# Designing a minibinder against Mini-ribonuclease 3

The surface that the binder covers on Mini-ribonuclease 3 is made of several helical stretches and the loops beside them. It offers a nonpolar patch built around a leucine and a tyrosine, a group of acidic side chains, and a region where a histidine-bearing loop leads toward methionines and another tyrosine. The binder is a 67-residue miniprotein that lays two helices across this surface.

Target sequence: METNLIQLDELFHLENQDLRSYSPLTLAYIGDGIYELIIRTVLVRKGNCPVNQLHKKASSLVKAASQSAIMEVIEEKLTEEEHNIYRRGRNAHSPTMAKHATMADYRRATGFEALMGYLYLKGDYTRMLELVRMGIGEDRL

Starting binder sequence: SDEEEADAEFRREKSEMLLILAQLEQEIAQLEAAGASPEAIQQARQEYERQYDVYDQLLLRDMARHQ

Here is the predicted structure of the unmutated complex.
């Protein structure tokens, strides 16, 4: 079912916009929320995590280090378009940020979130979920 | 726990900073498209850089917390 964004546009009177015109930070803002929603949904729906530990497990999966690890698995599997979006998010840092070489996980996490935001706004939910599934692996869920 | 509170606070602050920075990027683009004065554009760019420094410090604090 891929019509949710169409209904949202109609109900909130939104006009189509070229997704490539969005700042990578705007895409990351959206993607941060969407990725967390996906993780929380999977954890709740599997029912194998006690309620008092849901926050801890979800937090572990949404941390920058975990998102960076996802990108290590999926980066070679991206289309050229997807890779461009990821790179824009990864490189969306001020020149002063570049002097901190140990910030690689946070850069890759921002790129991952931009990619998730892009796919979500594009309505390509299947691709978004496939990439998340590939990157996390079944044994972490 | 204290770790859970710190993680939640970091994610909240990160989300807020991403929005602030995205809004400032859009403001700069709008000023450029409107042909605003070079001074107005530079003032908006300076504000973006100040807020990016705040964001950078947030990330450094989160990194230090995990060491």
């Amino acid at each position: 079912m891929e019509t949710n964004l169409i209904q949202l546009d109609e109900l909130f009177h939104l006009e189509n916009q070229d997704l490539r015109s969005y700042s990578p930070l705007t895409l990351a803002y959206i993607g941060d929320g969407i990725y967390e929603l996906i993780i929380r949904t999977v954890l709740v729906r599997k029912g194998n995590c006690p309620v008092n530990q849901l926050h801890k497990k979800a937090s572990s999966l949404v941390k920058a280090a975990s998102q960076s690890a996802i990108m290590e698995v999926i980066e070679e599997k991206l289309t050229e378009e997807e890779h461009n979006i990821y790179r824009r998010g990864r490189n969306a840092h001020s020149p002063t940020m570049a002097k901190h070489a140990t910030m690689a996980d946070y850069r890759r996490a921002t790129g991952f979130e931009a990619l998730m935001g892009y796919l979500y706004l594009k309505g390509d939910y299947t691709r978004m979920l496939e990439l998340v599934r590939m990157g996390i692996g079944e044994d972490r869920l | 726990s204290d770790e859970e509170e710190a993680d939640a606070e970091f994610r909240r602050e990160k989300s807020e900073m991403l929005l602030i920075l995205a809004q400032l990027e859009q403001e700069i683009a709008q000023l450029e498209a409107a042909g605003a004065s070079p001074e107005a554009i530079q003032q908006a760019r300076q504000e973006y850089e100040r807020q990016y420094d705040v964001y950078d410090q947030l990330l450094l604090r989160d990194m230090a917390r995990h060491q």

Every structure described here, and every gain, loss or lack of effect on binding, is a computational estimate rather than a measurement. Each step starts from the best design so far and is compared with it.

Step 1. Binder methionine 63 changes to tyrosine. The methionine, in helix 2, rests against target Thr102, Met103 and Tyr106, and its backbone forms a hydrogen bond to Tyr106. With the tyrosine present, the binder's hold on the target is predicted to stay about the same. The ring keeps the same partners, and the backbone bond persists, so the exchange seems to add little. The change is not kept.

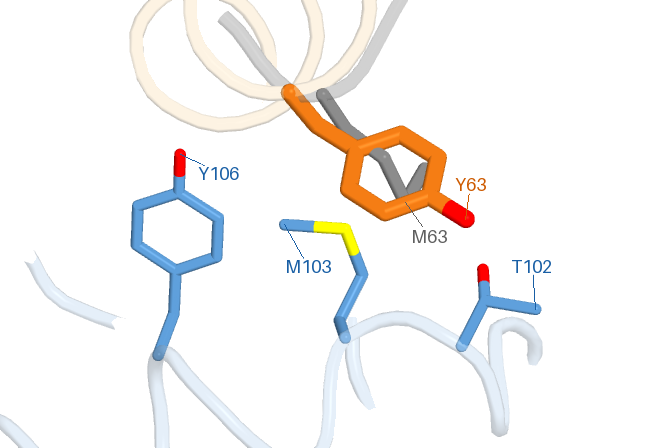
Binder methionine 63 (gray) to tyrosine (orange), with target Thr102, Met103 and Tyr106 in blue. The close-ups each come from a single predicted structure, whose polar contacts are dashed; the description keeps to bonds found in a majority of the models.

Step 2. Binder aspartate 56, which lies in helix 2 against target Met97, changes to serine. The computed consequence is that binding holds. The shorter serine only grazes Met97, while binder Asp7 picks up contacts with target His55 and Ser59. Small losses and gains may cancel. Asp56 stays.

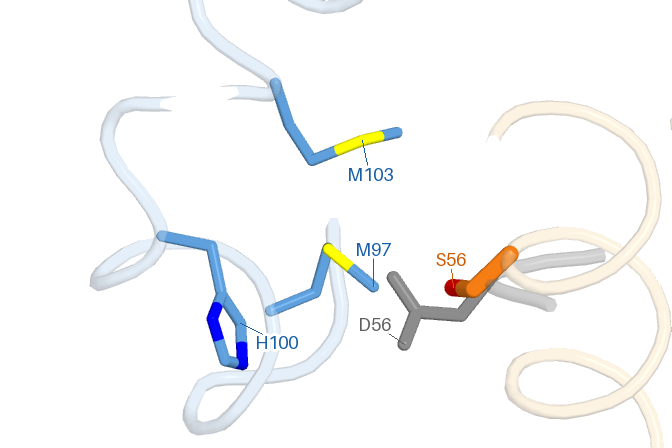
Binder aspartate 56 to serine, with target Met97, His100 and Met103.

Step 3. Binder methionine 63 changes to alanine, removing most of the side chain that meets target Thr102, Met103 and Tyr106. In the modelled complex, this variant is affinity-neutral. Alanine gives up Thr102 and Met103 but retains the contact and backbone hydrogen bond with Tyr106, which suggests that bulk here contributes little. The change is set aside.

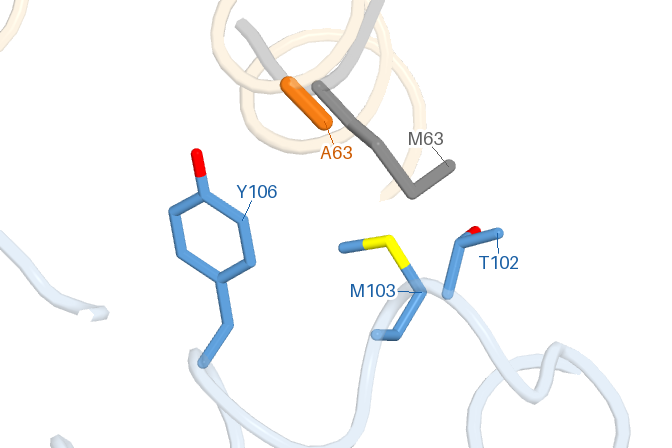
Binder methionine 63 to alanine, with target Thr102, Met103 and Tyr106.

Step 4. Binder helix 1 takes three changes: aspartate 7 to tryptophan, leucine 21 to tyrosine and alanine 22 to asparagine. The aspartate brushes target Ser59, the leucine meets target Leu25, and the alanine sits against target Leu25 and Thr26. With all three present, the binder's hold is expected to loosen. The binder cannot be placed reliably, so the new contacts are unknown. Each replacement is larger and crowding is possible, but no single change can be blamed. None is kept.

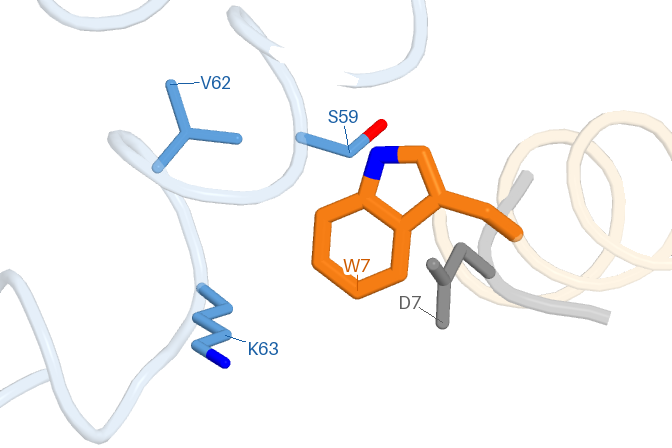
Binder aspartate 7 to tryptophan, with target Ser59, Val62 and Lys63.

Step 5. Binder arginine 11, which forms a salt bridge from helix 1 to target Glu36, changes to tyrosine. The predicted consequence is that binding worsens. No dependable bound structure emerges. Tyrosine cannot supply a positive charge to the target's acidic group, which is a plausible cause. Arg11 stays.

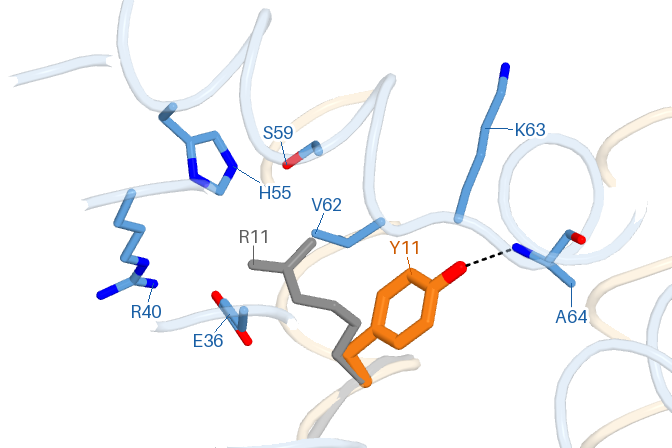
Binder arginine 11 to tyrosine, with target residues including Glu36, Ser59 and Val62.

Step 6. Binder glutamate 25 changes to aspartate. The glutamate, in helix 1, hydrogen-bonds to Ser23 in a target loop. For the binder in complex with the target, the variant is computed to be affinity-neutral. Aspartate makes the same bond, so either length of acidic side chain appears to reach. Glu25 is retained.

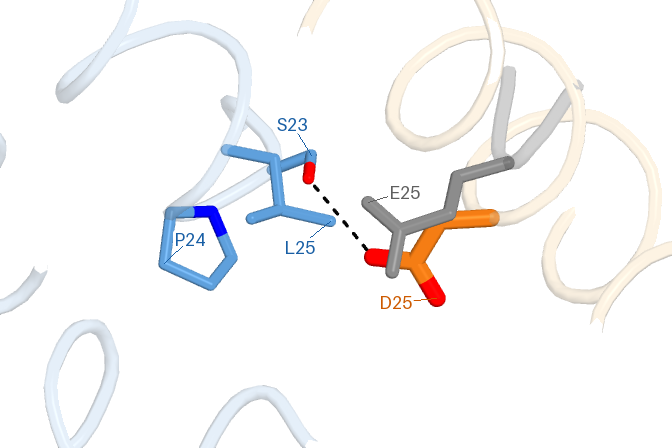
Binder glutamate 25 to aspartate, with target Ser23, Pro24 and Leu25.

Step 7. Binder glutamate 4, which leans on target His55 from the start of helix 1, changes to threonine. With threonine in place, the predicted hold on the target is about the same. Threonine still meets His55, so that contact apparently needs no charge. Binder Asp7 and His66 gain polar links to target Lys63, without clear benefit. The change is not carried forward.

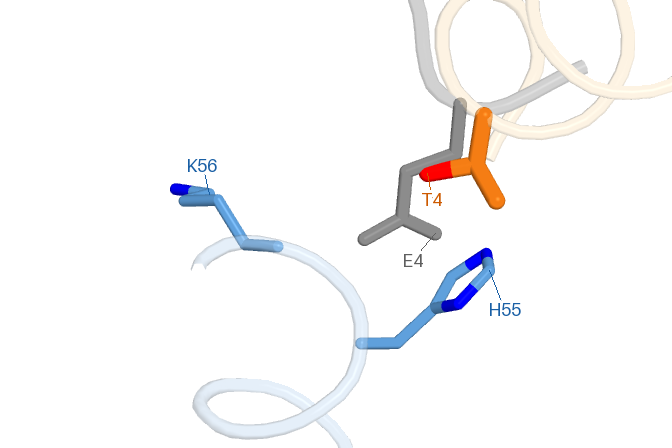
Binder glutamate 4 to threonine, with target His55 and Lys56.

Step 8. Binder glutamate 4 changes to alanine, cutting back the side chain that touches target His55. The modelled consequence is that binding holds. Alanine has no lasting contact with the target, so the touch on His55 is probably dispensable. Glu4 stays.

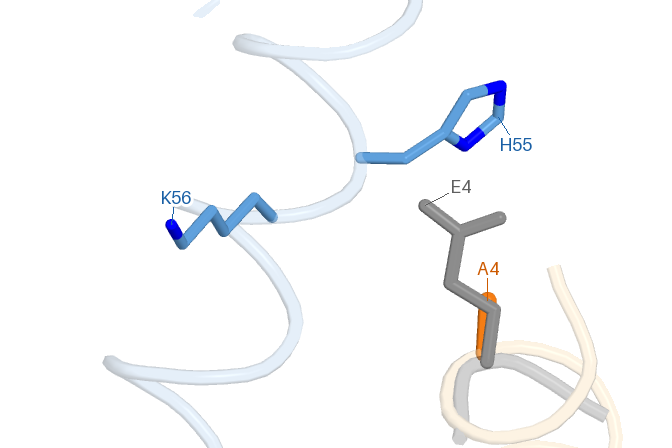
Binder glutamate 4 to alanine, with target His55 and Lys56.

Step 9. Binder histidine 66, near the end of helix 2 and without a consistent target partner, changes to arginine. In the complex, this variant is predicted to be affinity-neutral. Arginine only skims target Lys63 and Tyr106, perhaps because a long side chain at a helix end remains mobile. New contacts along binder helix 1 bring no clear gain either. His66 stays.

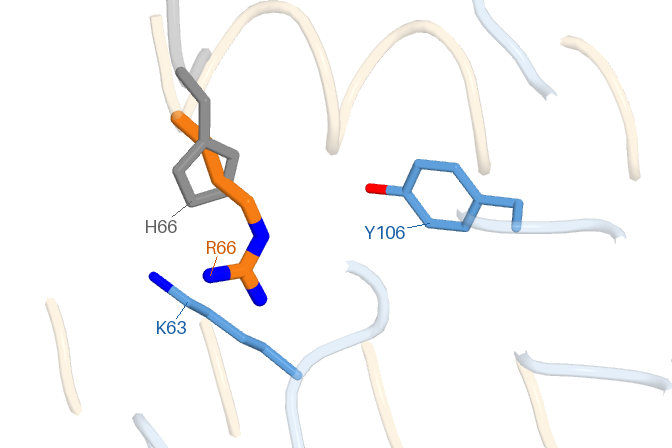
Binder histidine 66 to arginine, with target Lys63 and Tyr106.

Step 10. Binder leucine 59, which sits in helix 2 against target Met103 and Tyr106, changes to phenylalanine. With the ring present, the binder's hold is expected to remain much as it is. Phenylalanine keeps those partners and also reaches target His93 and Met97. Either hydrophobic side chain seems to serve, and a wider set of contacts need not make a better design. Leu59 is retained.

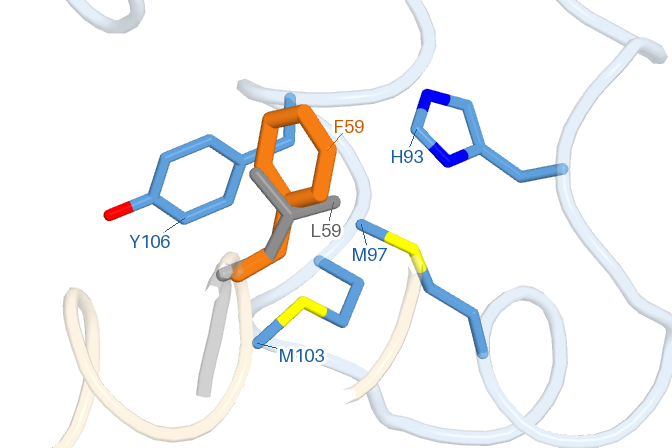
Binder leucine 59 to phenylalanine, with target His93, Met97, Met103 and Tyr106.

Step 11. Binder aspartate 62 changes to phenylalanine. The aspartate, in helix 2, lies against target Tyr106 and hydrogen-bonds to it. The computed consequence is that binding worsens. The bound arrangement is too uncertain to show new contacts, but a bulky nonpolar ring may be a poor substitute for a carboxylate beside this tyrosine. Asp62 stays.

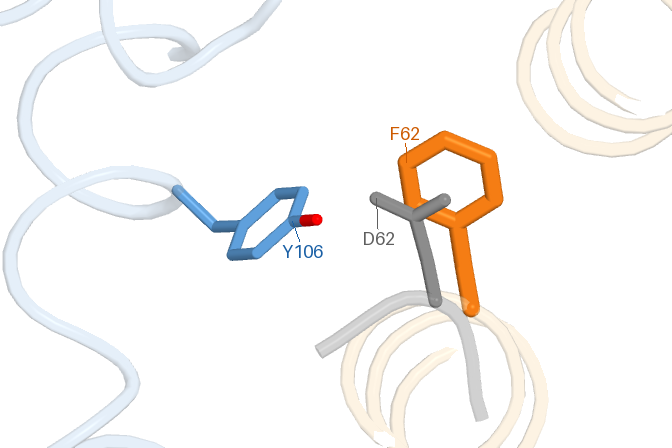
Binder aspartate 62 to phenylalanine, with target Tyr106.

Step 12. The binder takes three changes: leucine 18 to arginine, glutamine 23 to isoleucine and aspartate 62 to glutamate. In helix 1, the leucine touches target Ala28 and Tyr29 and the glutamine has no regular partner; in helix 2, the aspartate bonds to target Tyr106. In the modelled complex, the combined variant is affinity-neutral. Binder Arg18 keeps target Tyr29, hydrogen-bonds to target Thr110 and forms a salt bridge with target Glu113. The isoleucine remains unengaged, and the glutamate touches Tyr106 without the hydrogen bond. Binder Lys14 also loses its bridge to target Asp32, so gains and losses may offset each other. None of the changes is kept.

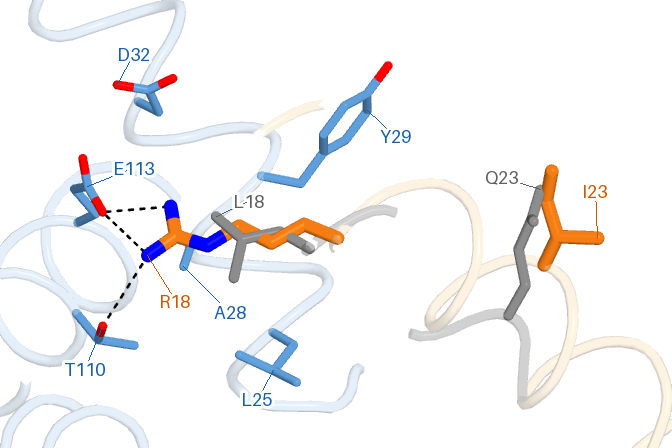
Binder leucine 18 to arginine and glutamine 23 to isoleucine, with target residues including Tyr29, Thr110 and Glu113.

Step 13. Binder tyrosine 52 changes to tryptophan. The tyrosine, in helix 2, lies along the target loop of Ala92, His93 and Ser94, with hydrogen bonds to Ala92 and His93. Provided the tryptophan is present, the binder's hold is predicted to tighten greatly. Tryptophan covers the same loop without those bonds, suggesting that a broad ring surface is worth more here than the hydroxyl. Helix 1 contacts also shift: binder Asp7 gains target His55 and Ser59, while binder Leu21 and Ala22 leave target Leu25. The contacts alone do not explain the size of the gain. Trp52 is carried forward.

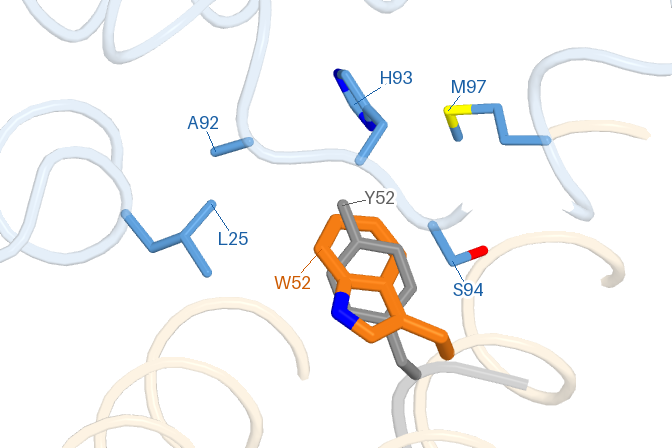
Binder tyrosine 52 to tryptophan, with target Leu25, Ala92, His93, Ser94 and Met97.

Step 14. Binder aspartate 56, still against target Met97, changes to methionine. The expected consequence is that binding holds. Methionine reaches target Thr96 as well as Met97. Since serine also makes little difference here, the position seems tolerant of both size and polarity. Asp56 stays.

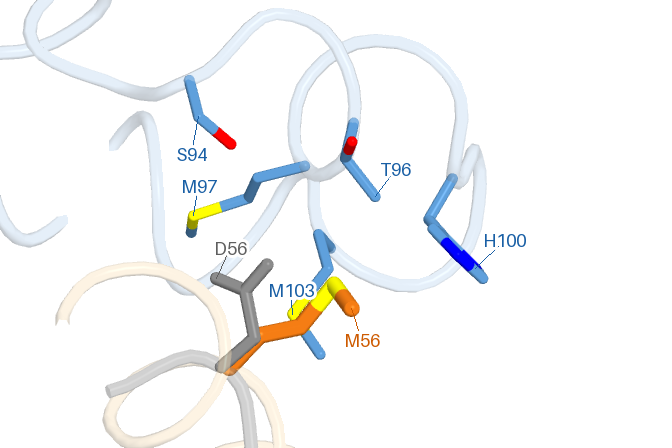
Binder aspartate 56 to methionine, with target residues including Ser94, Thr96 and Met97.

Step 15. Binder lysine 14, which forms salt bridges from helix 1 to target Asp32 and Glu113, changes to arginine. For the binder in complex with the target, this variant is predicted to be affinity-enhancing. Arginine keeps Glu113, gives up Asp32 and hydrogen-bonds to target Thr110. Elsewhere, binder Asp7 pairs with target Lys63, binder Phe10 meets target Tyr106, and binder Arg11 meets target Val62. The broad guanidinium group can engage an acid and a hydroxyl together, which may seat the helix better. Arg14 joins Trp52 in the best design so far.

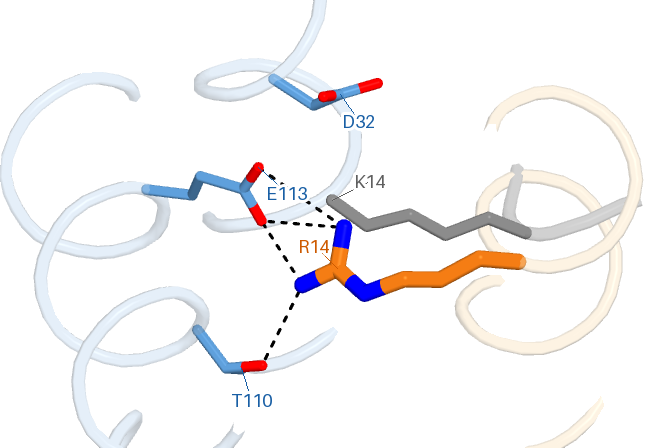
Binder lysine 14 to arginine, with target Asp32, Thr110 and Glu113.

Step 16. The binder takes three changes: leucine 18 to phenylalanine, glutamine 26 to arginine and methionine 63 to tyrosine. The leucine touches target Ala28 and Tyr29, the glutamine in helix 1 has no stable partner, and the methionine meets target Thr102 and Tyr106. Provided all three are present, the computed hold on the target tightens. The phenylalanine spans target Leu25, Ala28, Tyr29 and Thr110, while the arginine just brushes target Thr26. The tyrosine keeps Thr102 and the backbone bond to Tyr106, and binder Asp56 gains a hydrogen bond to target Ser94. Fuller coverage of the nonpolar patch is a plausible reason, though the changes cannot be credited separately. All three are carried forward.

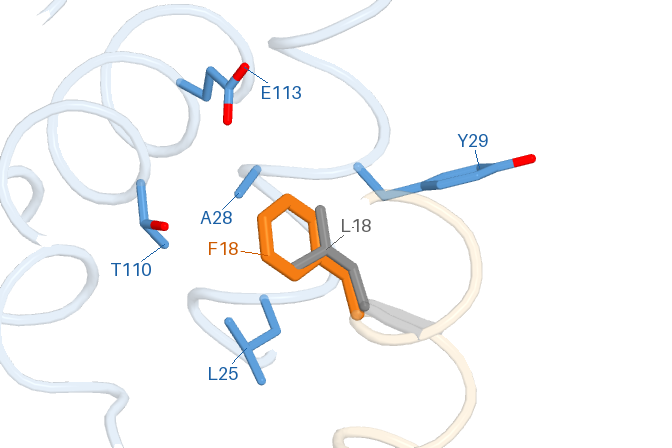
Binder leucine 18 to phenylalanine, with target Leu25, Ala28, Tyr29, Thr110 and Glu113.

Step 17. Binder arginine 11 changes to lysine. The arginine now forms salt bridges with target Asp32 and Glu36 and rests on target Val62. The predicted consequence is that binding holds. Lysine loses Glu36 but keeps Asp32 and Val62. Taken with the tyrosine in step 5, this suggests that positive charge matters more than the particular bridge to Glu36. Arg11 stays.

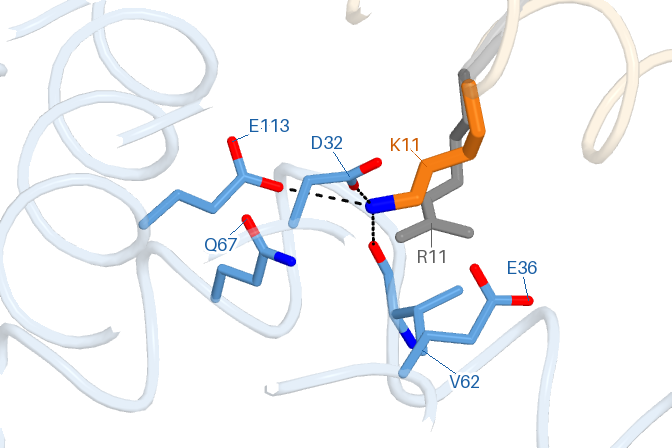
Binder arginine 11 to lysine, with target residues including Asp32, Glu36 and Val62.

Step 18. Binder aspartate 62, which touches and hydrogen-bonds to target Tyr106, changes to leucine. In the modelled complex, this variant is strongly affinity-reducing. Leucine still touches Tyr106 but cannot make the bond. Binder Asp7 also loses its links to target Ser59 and Lys63, and binder Asp56 its bond to target Ser94. Glutamate lacks the Tyr106 bond too, yet is tolerated alongside other changes in step 12, so the likelier problem is replacing an acid with a nonpolar group. Asp62 stays.

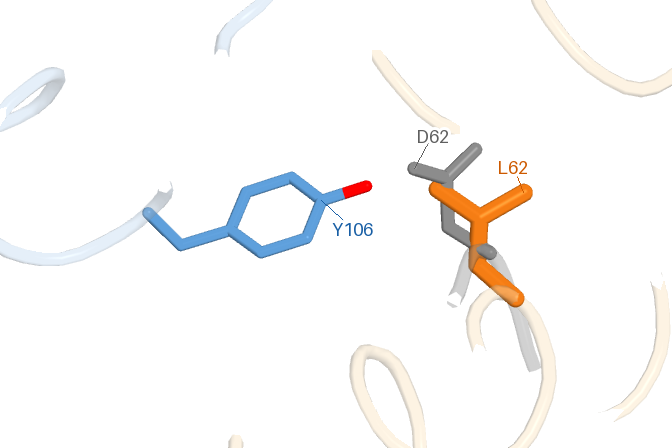
Binder aspartate 62 to leucine, with target Tyr106.

The best design overall comes from step 16 and is predicted to bind far better than the starting design, with a confidently modelled interface. It differs from the start by Arg14, Phe18, Arg26, Trp52 and Tyr63.

Final binder sequence: SDEEEADAEFRRERSEMFLILAQLEREIAQLEAAGASPEAIQQARQEYERQWDVYDQLLLRDYARHQ

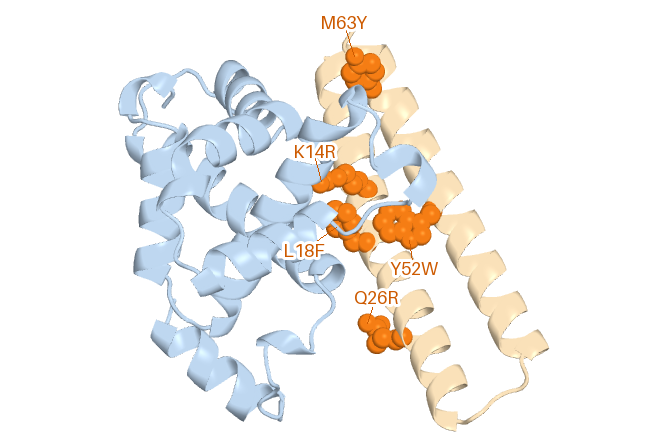
The whole final complex, with the target in pale blue, the binder in pale orange and the side chains that differ from the start as orange spheres.

On binder helix 1, the predictions favor positive charges facing the target's Asp32, Glu36 and Glu113: arginine over lysine at position 14, and either at position 11. Next to these, binder Phe18, Leu19 and Leu21 cover the nonpolar patch around target Leu25 and Tyr29, although the support for phenylalanine comes only from a combined change.

On binder helix 2, the predictions favor tryptophan at position 52 against the target's Ala92 to Ser94 loop, the source of the largest gain. They accept leucine or phenylalanine at position 59 and favor an acid at position 62 beside target Tyr106, with aspartate the best supported. Binder positions 4, 25, 56, 63 and 66 tolerate the single replacements tried. The changes to avoid are an uncharged aromatic residue at position 11, a nonpolar residue at position 62, and the combination of Trp7, Tyr21 and Asn22.